The starting design is a nanobody directed at a PF10052 family protein from Bacteriovoracales. Residues are numbered sequentially along each chain, without an antibody numbering scheme.

Target sequence: MSEELSLPEQLKSQIDRAHWKLLEDHHKRGALLLVSLTEDLVDVGVAIAQDNVQKIKELLDNGHLIRTTEELVAGFDKEENLEFNFIIIQPYVLIQNVKESEDMQ

Starting nanobody: QVQLVESGGGLVQPGGSLRLSCAASGSDFDVFRWGWYRQAPGEQRESVASMKNSGRTDYADSVKGRFTISRDNAKNTVALQMNSLKPEDTAVYYCHAAVLSSSGREDYWGQGTQVTVSS

The predicted pose of the binder on its target:
Amino acid sequence: MSEELSLPEQLKSQIDRAHWKLLEDHHKRGALLLVSLTEDLVDVGVAIAQDNVQKIKELLDNGHLIRTTEELVAGFDKEENLEFNFIIIQPYVLIQNVKESEDMQ
Amino acid sequence: QVQLVESGGGLVQPGGSLRLSCAASGSDFDVFRWGWYRQAPGEQRESVASMKNSGRTDYADSVKGRFTISRDNAKNTVALQMNSLKPEDTAVYYCHAAVLSSSGREDYWGQGTQVTVSS
């Protein structure tokens, strides 16, 4: 029997990467949340998965977590080769721009 | 709720091929990660192939180059193409779907389909 992963380990293993075109439908259903590059995607994912209301409120208030708008996604549509790291935590999909160091390879 | 039903198992000679299919019904197909697992008698269930939501795949070393996982979002199906079958591939094969939600990790399993590779 394998040992169960902790929630942070589960989320880290679930980080996926895709072109914007694969993710855009999540905006249409209202599920898409953009995470600032200053935040750790796993840490934000933990807050969402645990319904940490205070942490989520702080992230929303300081703009480090935002619901995507039509204006934002119109900008994404104009960029060629735009990719995001993402985690699905139903009903939400958390996306974060790919850091320049991840693009080096 | 998601229900998974496998089909396509059977008896085949060594070197032969089978295609397993998994039909999914219920909730949104597009949010899941998919996998195929197998279990031989007296053994633990083991991962054979997996596919992330992006479509990226991973395979057990014992099946690399012989098995291919694929999905068809329009038909809500996931398939496992098994080529160059060997007696050690004999097992019950299970379709698996997983997603994380506010209520924790959700794992869904099919009933399994028997694959027997024998001369």
């Amino acid at each position: 029997m394998s040992e169960e992963l902790s929630l942070p380990e589960q989320l880290k293993s679930q980080i996926d990467r895709a072109h914007w075109k694969l993710l855009e439908d999540h905006h249409k259903r209202g599920a898409l949340l953009l995470v600032s590059l200053t935040e750790d995607l796993v840490d934000v994912g933990v807050a969402i998965a645990q319904d940490n209301v205070q942490k989520i409120k702080e992230l929303l208030d300081n703009g480090h977590l935002i619901r995507t708008t039509e204006e934002l996604v119109a900008g994404f549509d104009k960029e060629e080769n735009l990719e995001f790291n993402f985690i699905i935590i139903q009903p939400y999909v958390l996306i974060q721009n790919v850091k320049e160091s991840e693009d080096m390879q | 709720q998601v229900q998974l039903v496998e089909s396509g198992g059977g008896l085949v000679q060594p070197g032969g091929s089978l295609r397993l299919s998994c039909a999914a019904s219920g909730s949104d197909f597009d949010v899941f990660r998919w996998g195929w697992y197998r279990q031989a008698p007296g053994e633990q269930r083991e991962s054979v192939a997996s596919m992330k939501n992006s479509g990226r795949t991973d395979y057990a070393d014992s099946v690399k180059g012989r098995f291919t996982i694929s999905r068809d979002n329009a038909k809500n199906t996931v398939a496992l193409q098994m080529n160059s079958l060997k007696p050690e591939d004999t097992a019950v094969y299970y379709c698996h779907a997983a997603v994380l939600s506010s209520s924790g990790r959700e794992d869904y399993w099919g009933q399994g389909t028997q694959v027997t590779v024998s001369s």

All three binding loops reach the target. In CDR1, V31 rests against target I88 and Q90, and R33 against target Q14. In CDR2, K52 hydrogen-bonds to the backbone of target I15, N53 and S54 hydrogen-bond to the strand residue D16, and R56 forms a salt bridge with that aspartate. In CDR3, L100 lies against target L11 and I89 and pairs backbone to backbone with Q90, which S101 also touches. Every structure and outcome described here is computed rather than measured. Each variant is built on the best design so far, the incumbent, and compared with it.

Following L100→Q, the nanobody is predicted to bind more strongly, and this variant becomes the incumbent. Glutamine keeps the leucine's contacts with target L11 and I89 and its backbone hydrogen bond to Q90. Its amide may suit a partly polar setting, but the unchanged contacts do not explain the gain.

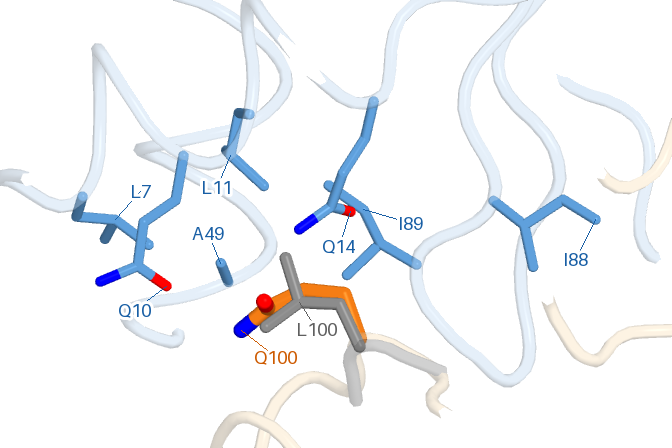
L100→Q beside target L11, Q14 and I89, with the old side chain in gray, the new one in orange and target residues in blue. Each close-up shows one of several predicted models, with close polar atoms joined by dashes; the text goes by what most predictions agree on, which may be fewer bonds.

The model suggests that K52→R with S54→A leaves affinity lower than before. The longer arginine adds a hydrogen bond to the backbone of target S13, while alanine lacks the hydroxyl that bonded to target D16. The loop's bonding also shifts: the backbone link to D16 passes from binder N53 to G55 and R56. Neither mutation can be blamed alone, and neither is kept.

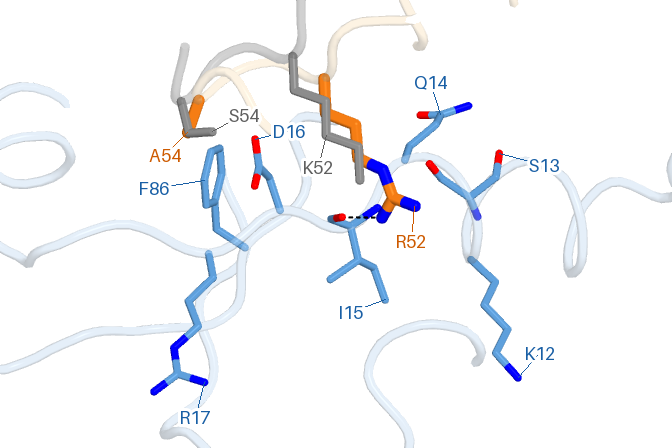
K52→R and S54→A with target S13, I15, D16 and F86.

As far as predicted binding goes, S101→L is detrimental. Leucine touches target Q90 just as serine does, so the contacts offer no clear cause. The extra hydrophobic bulk finds no new partner and may sit poorly beside a polar glutamine.

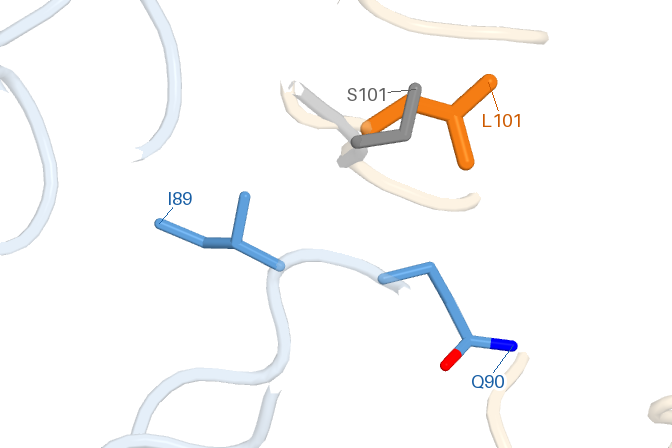
S101→L beside target I89 and Q90.

The computed consequence of V99→D is greatly weakened binding. The valine in CDR3 only grazes target I88 and Q90, yet with aspartate the model cannot place the nanobody reliably. There are thus no new contacts to interpret, although a charge here might be costly to bury or might disturb the loop.

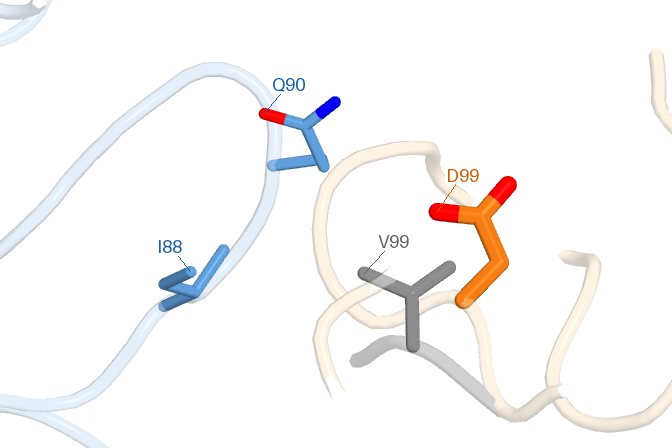
V99→D near target I88 and Q90, with the variant superimposed on the earlier design's pose.

Following S102→M, predicted binding is stronger, and the mutation is carried forward. Serine offers only a backbone hydrogen bond to target Q90. Methionine keeps it and extends across target I48, D51, P91 and Y92. The gain plausibly comes from a flexible, nonpolar side chain covering a largely hydrophobic patch.

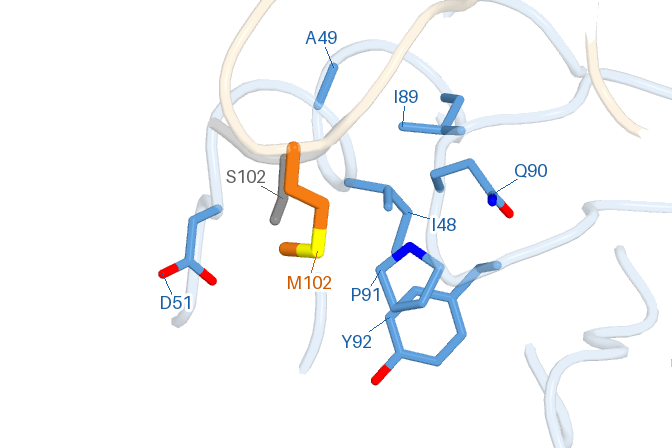
S102→M with target I48, D51, Q90, P91 and Y92.

The model suggests that R56→T leaves affinity about where it was, so the incumbent stands. Threonine gives up the salt bridge to target D16 and the hydrogen bond to the backbone of target R17, making only marginal contact with D16. The arginine also lies close to the positive charge of R17, so its attractions and repulsion may roughly cancel.

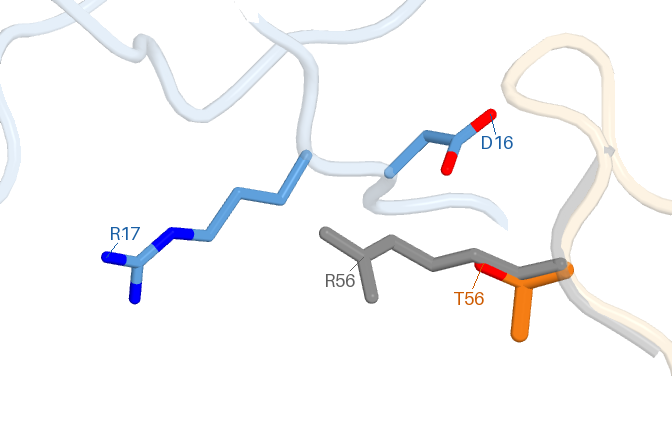
R56→T beside target D16 and R17.

For binding, S101→I is predicted to be strongly detrimental. Isoleucine still touches target Q90, but its neighbors shift: binder Q100 gains a hydrogen bond to target Q14, and M102 loses contact with target I48. Taken with the leucine result, this suggests that a bulky hydrophobic residue fits poorly at this point in CDR3.

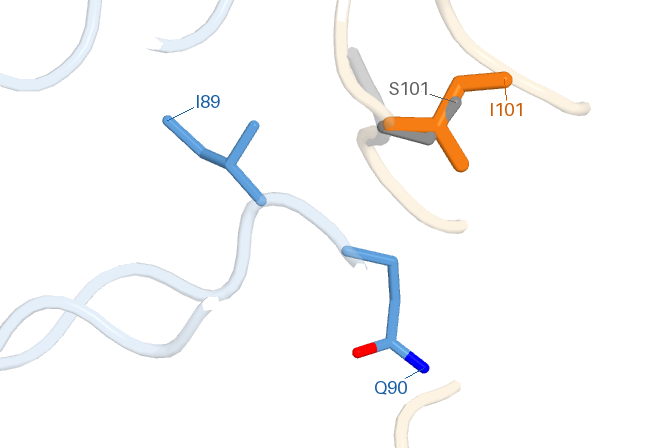
S101→I beside target I89 and Q90.

The expected consequence of V31→D with S101→T is strengthened binding, and both enter the incumbent. Aspartate retains the valine's contacts with target I88 and Q90 while adding a salt bridge to the helix residue R29 and a hydrogen bond to Q90. Threonine, small and polar like serine, stays against Q90. Binder V99 now also rests on Q90, and K52 bonds to the backbone of target S13. The charge pairing is an appealing explanation, but the two mutations are not tested separately.

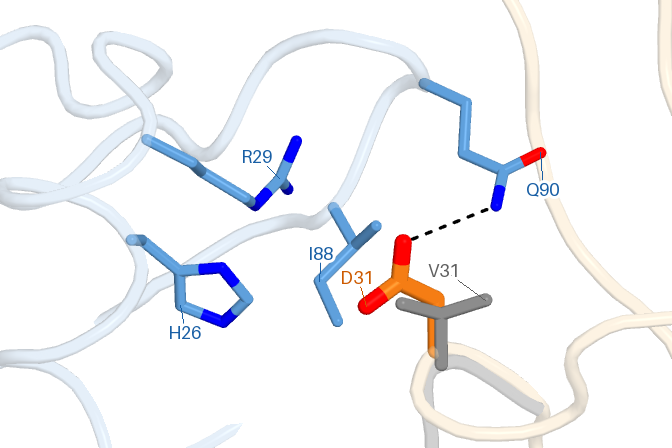
V31→D with target H26, R29, I88 and Q90.

Following R56→P, the nanobody is expected to bind more weakly. Proline loses the arginine's interactions with target D16 and R17, but threonine does so without penalty. The likelier cause is proline's constrained backbone reshaping CDR2, which would fit binder K52 losing its bond to target S13 and N53 leaving target F86.

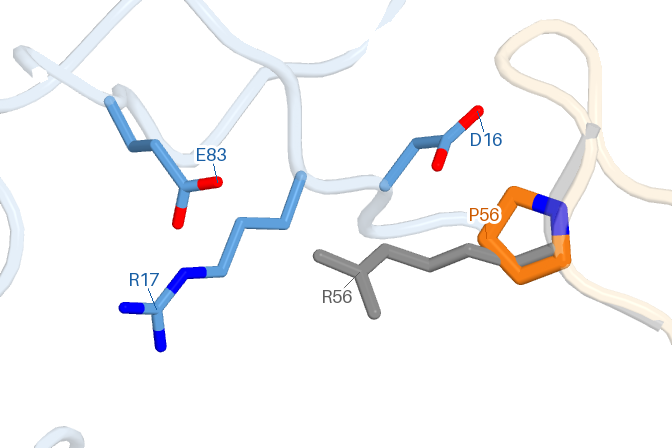
R56→P with target D16, R17 and E83.

The model suggests that K52→E with R105→P lowers affinity. Glutamate cannot donate the lysine's hydrogen bonds to the backbone of target S13 and I15, and it brings a negative charge close to target D16. Binder R33, N53 and R56 lose hydrogen bonds as well. Position 105 only skims target Q10 as either residue, which points toward the charge reversal, though an effect of proline on CDR3 cannot be excluded.

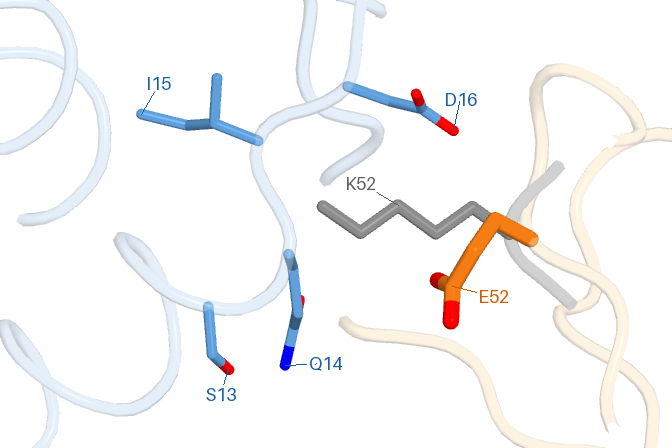
K52→E beside target S13, Q14, I15 and D16.

In terms of modelled binding, the reversion M102→S is detrimental. Serine keeps the backbone pairing with target Q90, adds a second hydrogen bond there and touches I48, but it no longer reaches D51, P91 or Y92. The extra polar bond apparently does not repay the lost nonpolar surface.

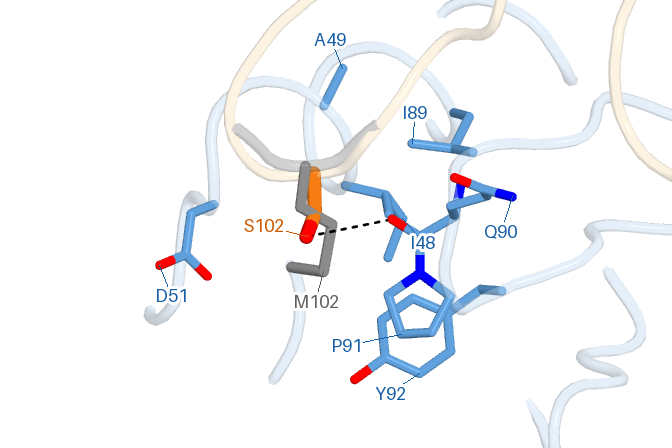
M102→S with target I48, Q90, P91 and Y92.

The predicted consequence of M102→I is essentially preserved binding, and methionine stays. Isoleucine keeps the Q90 backbone bond and covers target P91 and Y92, while dropping I48 and D51. Since serine touches I48 and fares worse, the proline and tyrosine rings appear to be the valuable part of this patch.

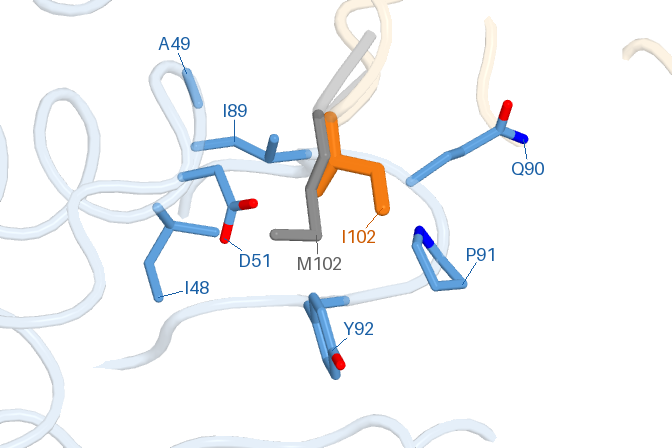
M102→I with target I48, D51, P91 and Y92.

Following Q100→L with T101→Y, predicted binding is much weaker. Both positions keep their target partners, but binder R33 loses its hydrogen bond to target Q14 and V99 comes away from Q90. The pair undoes an earlier gain and puts another large residue at 101, so both may contribute, in unknown proportions.

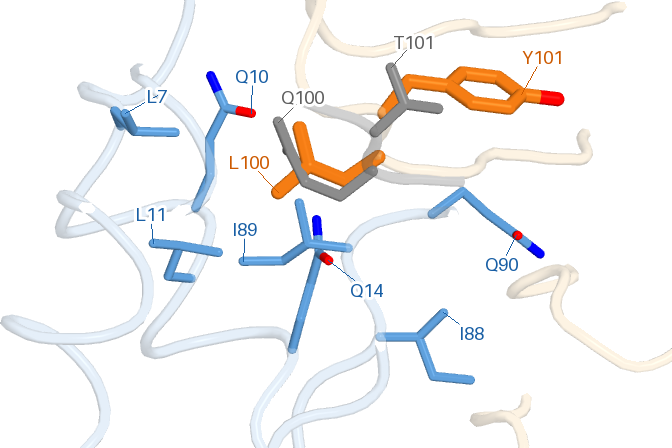
Q100→L and T101→Y with target L11, Q14, I89 and Q90.

The model suggests that S54→L leaves affinity far lower than before. Leucine keeps contact with target F86 and reaches L22, but forfeits both of the serine's hydrogen bonds to D16. Binder N53 also loses its hold on target D16 and F86. The added hydrophobic contact seems a poor exchange for this close polar fit.

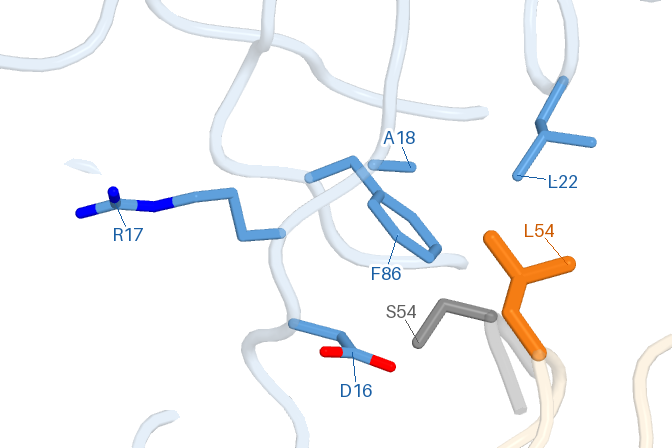
S54→L with target D16, L22 and F86.

As far as computed binding goes, S54→N is also strongly detrimental. Asparagine hydrogen-bonds to target D16 and the backbone of R17, and binder K52 gains a salt bridge to D16. However, positions 53 and 54 both lose their backbone bonds to D16, and K52 loses its bonds to target S13 and I15. Polarity is apparently not enough, and the small size of serine may be what lets the loop lie close to the strand.

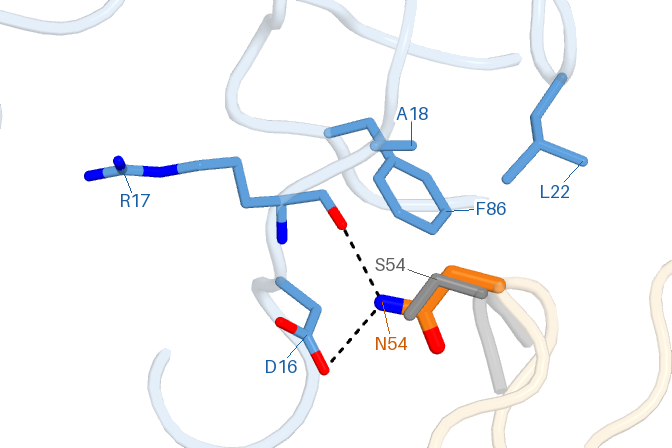
S54→N with target D16, R17 and F86.

The modelled consequence of R33→S with K52→Y is greatly weakened binding. Serine gives up the arginine's hydrogen bond to target Q14 and makes no lasting contact, while tyrosine only brushes target S13 and D16 and forms neither of the lysine's backbone bonds. Binder R56 also withdraws from target R17. Two long hydrogen-bond donors disappear together, so their separate importance is unresolved.

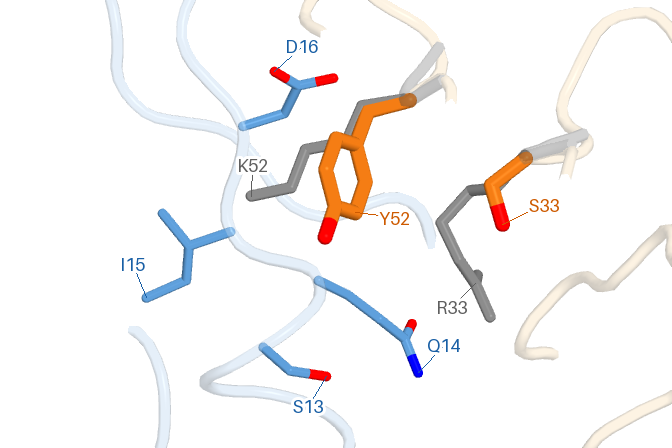
R33→S and K52→Y with target S13, Q14, I15 and D16.

Following V99→E, the nanobody is predicted to bind far more weakly. Glutamate scarcely meets target Q90, where valine rests, and a new hydrogen bond from binder Q100 to target Q14 does not compensate. Together with the aspartate variant, this suggests that position 99 tolerates negative charge badly, despite its modest contact with the target.

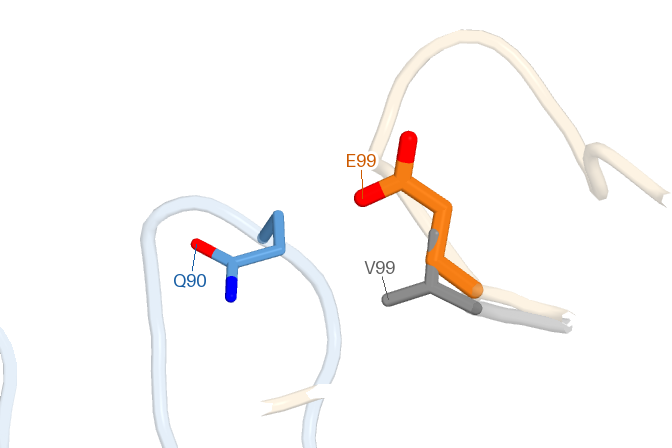
V99→E beside target Q90.

The model suggests that D31→T with Q100→S leaves affinity much lower. Threonine keeps a hydrogen bond to target Q90 but loses the salt bridge to R29. Serine gains a hydrogen bond to target Q14 but no longer reaches L11, and binder K52 loses its bonds to the backbone of target S13 and I15. Any of these losses could contribute, and neither mutation is kept.

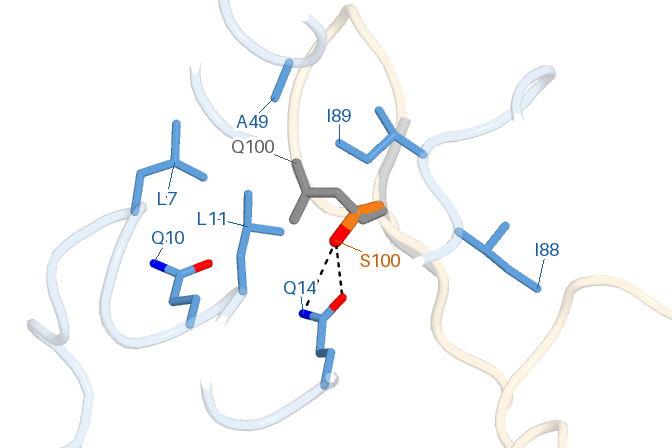
Q100→S with target L11, Q14 and I89.

The best design overall therefore carries V31→D, L100→Q, S101→T and S102→M. It is predicted to bind far more strongly than the starting nanobody, with a confidently modelled interface.

Final nanobody: QVQLVESGGGLVQPGGSLRLSCAASGSDFDDFRWGWYRQAPGEQRESVASMKNSGRTDYADSVKGRFTISRDNAKNTVALQMNSLKPEDTAVYYCHAAVQTMSGREDYWGQGTQVTVSS

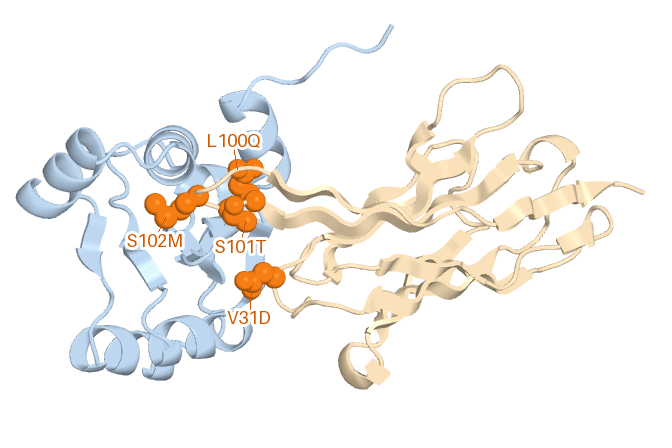
The whole final complex, with the target in pale blue, the nanobody in pale orange and the side chains that differ from the start as orange spheres.

The predictions favor a binder that hydrogen-bonds closely to two stretches of this target, one around D16 and the other around Q90. At the first, they favor a small serine at binder position 54, an intact backbone bond from N53, and lysine at 52 facing the target's backbone carbonyls. Arginine at 33 is best retained against target Q14, although it is never varied alone, whereas position 56 accepts threonine as well as arginine. At the second, they favor backbone pairing from binder positions 100 and 102, with glutamine at 100, valine at 99, a small hydroxyl-bearing residue at 101, and methionine or isoleucine at 102 to cover target P91 and Y92. Aspartate at 31 complements target R29, though its benefit is seen only alongside threonine at 101. The changes to avoid are acidic residues at 99 and probably 52, larger side chains at 54, bulky hydrophobic ones at 101, and proline at 56.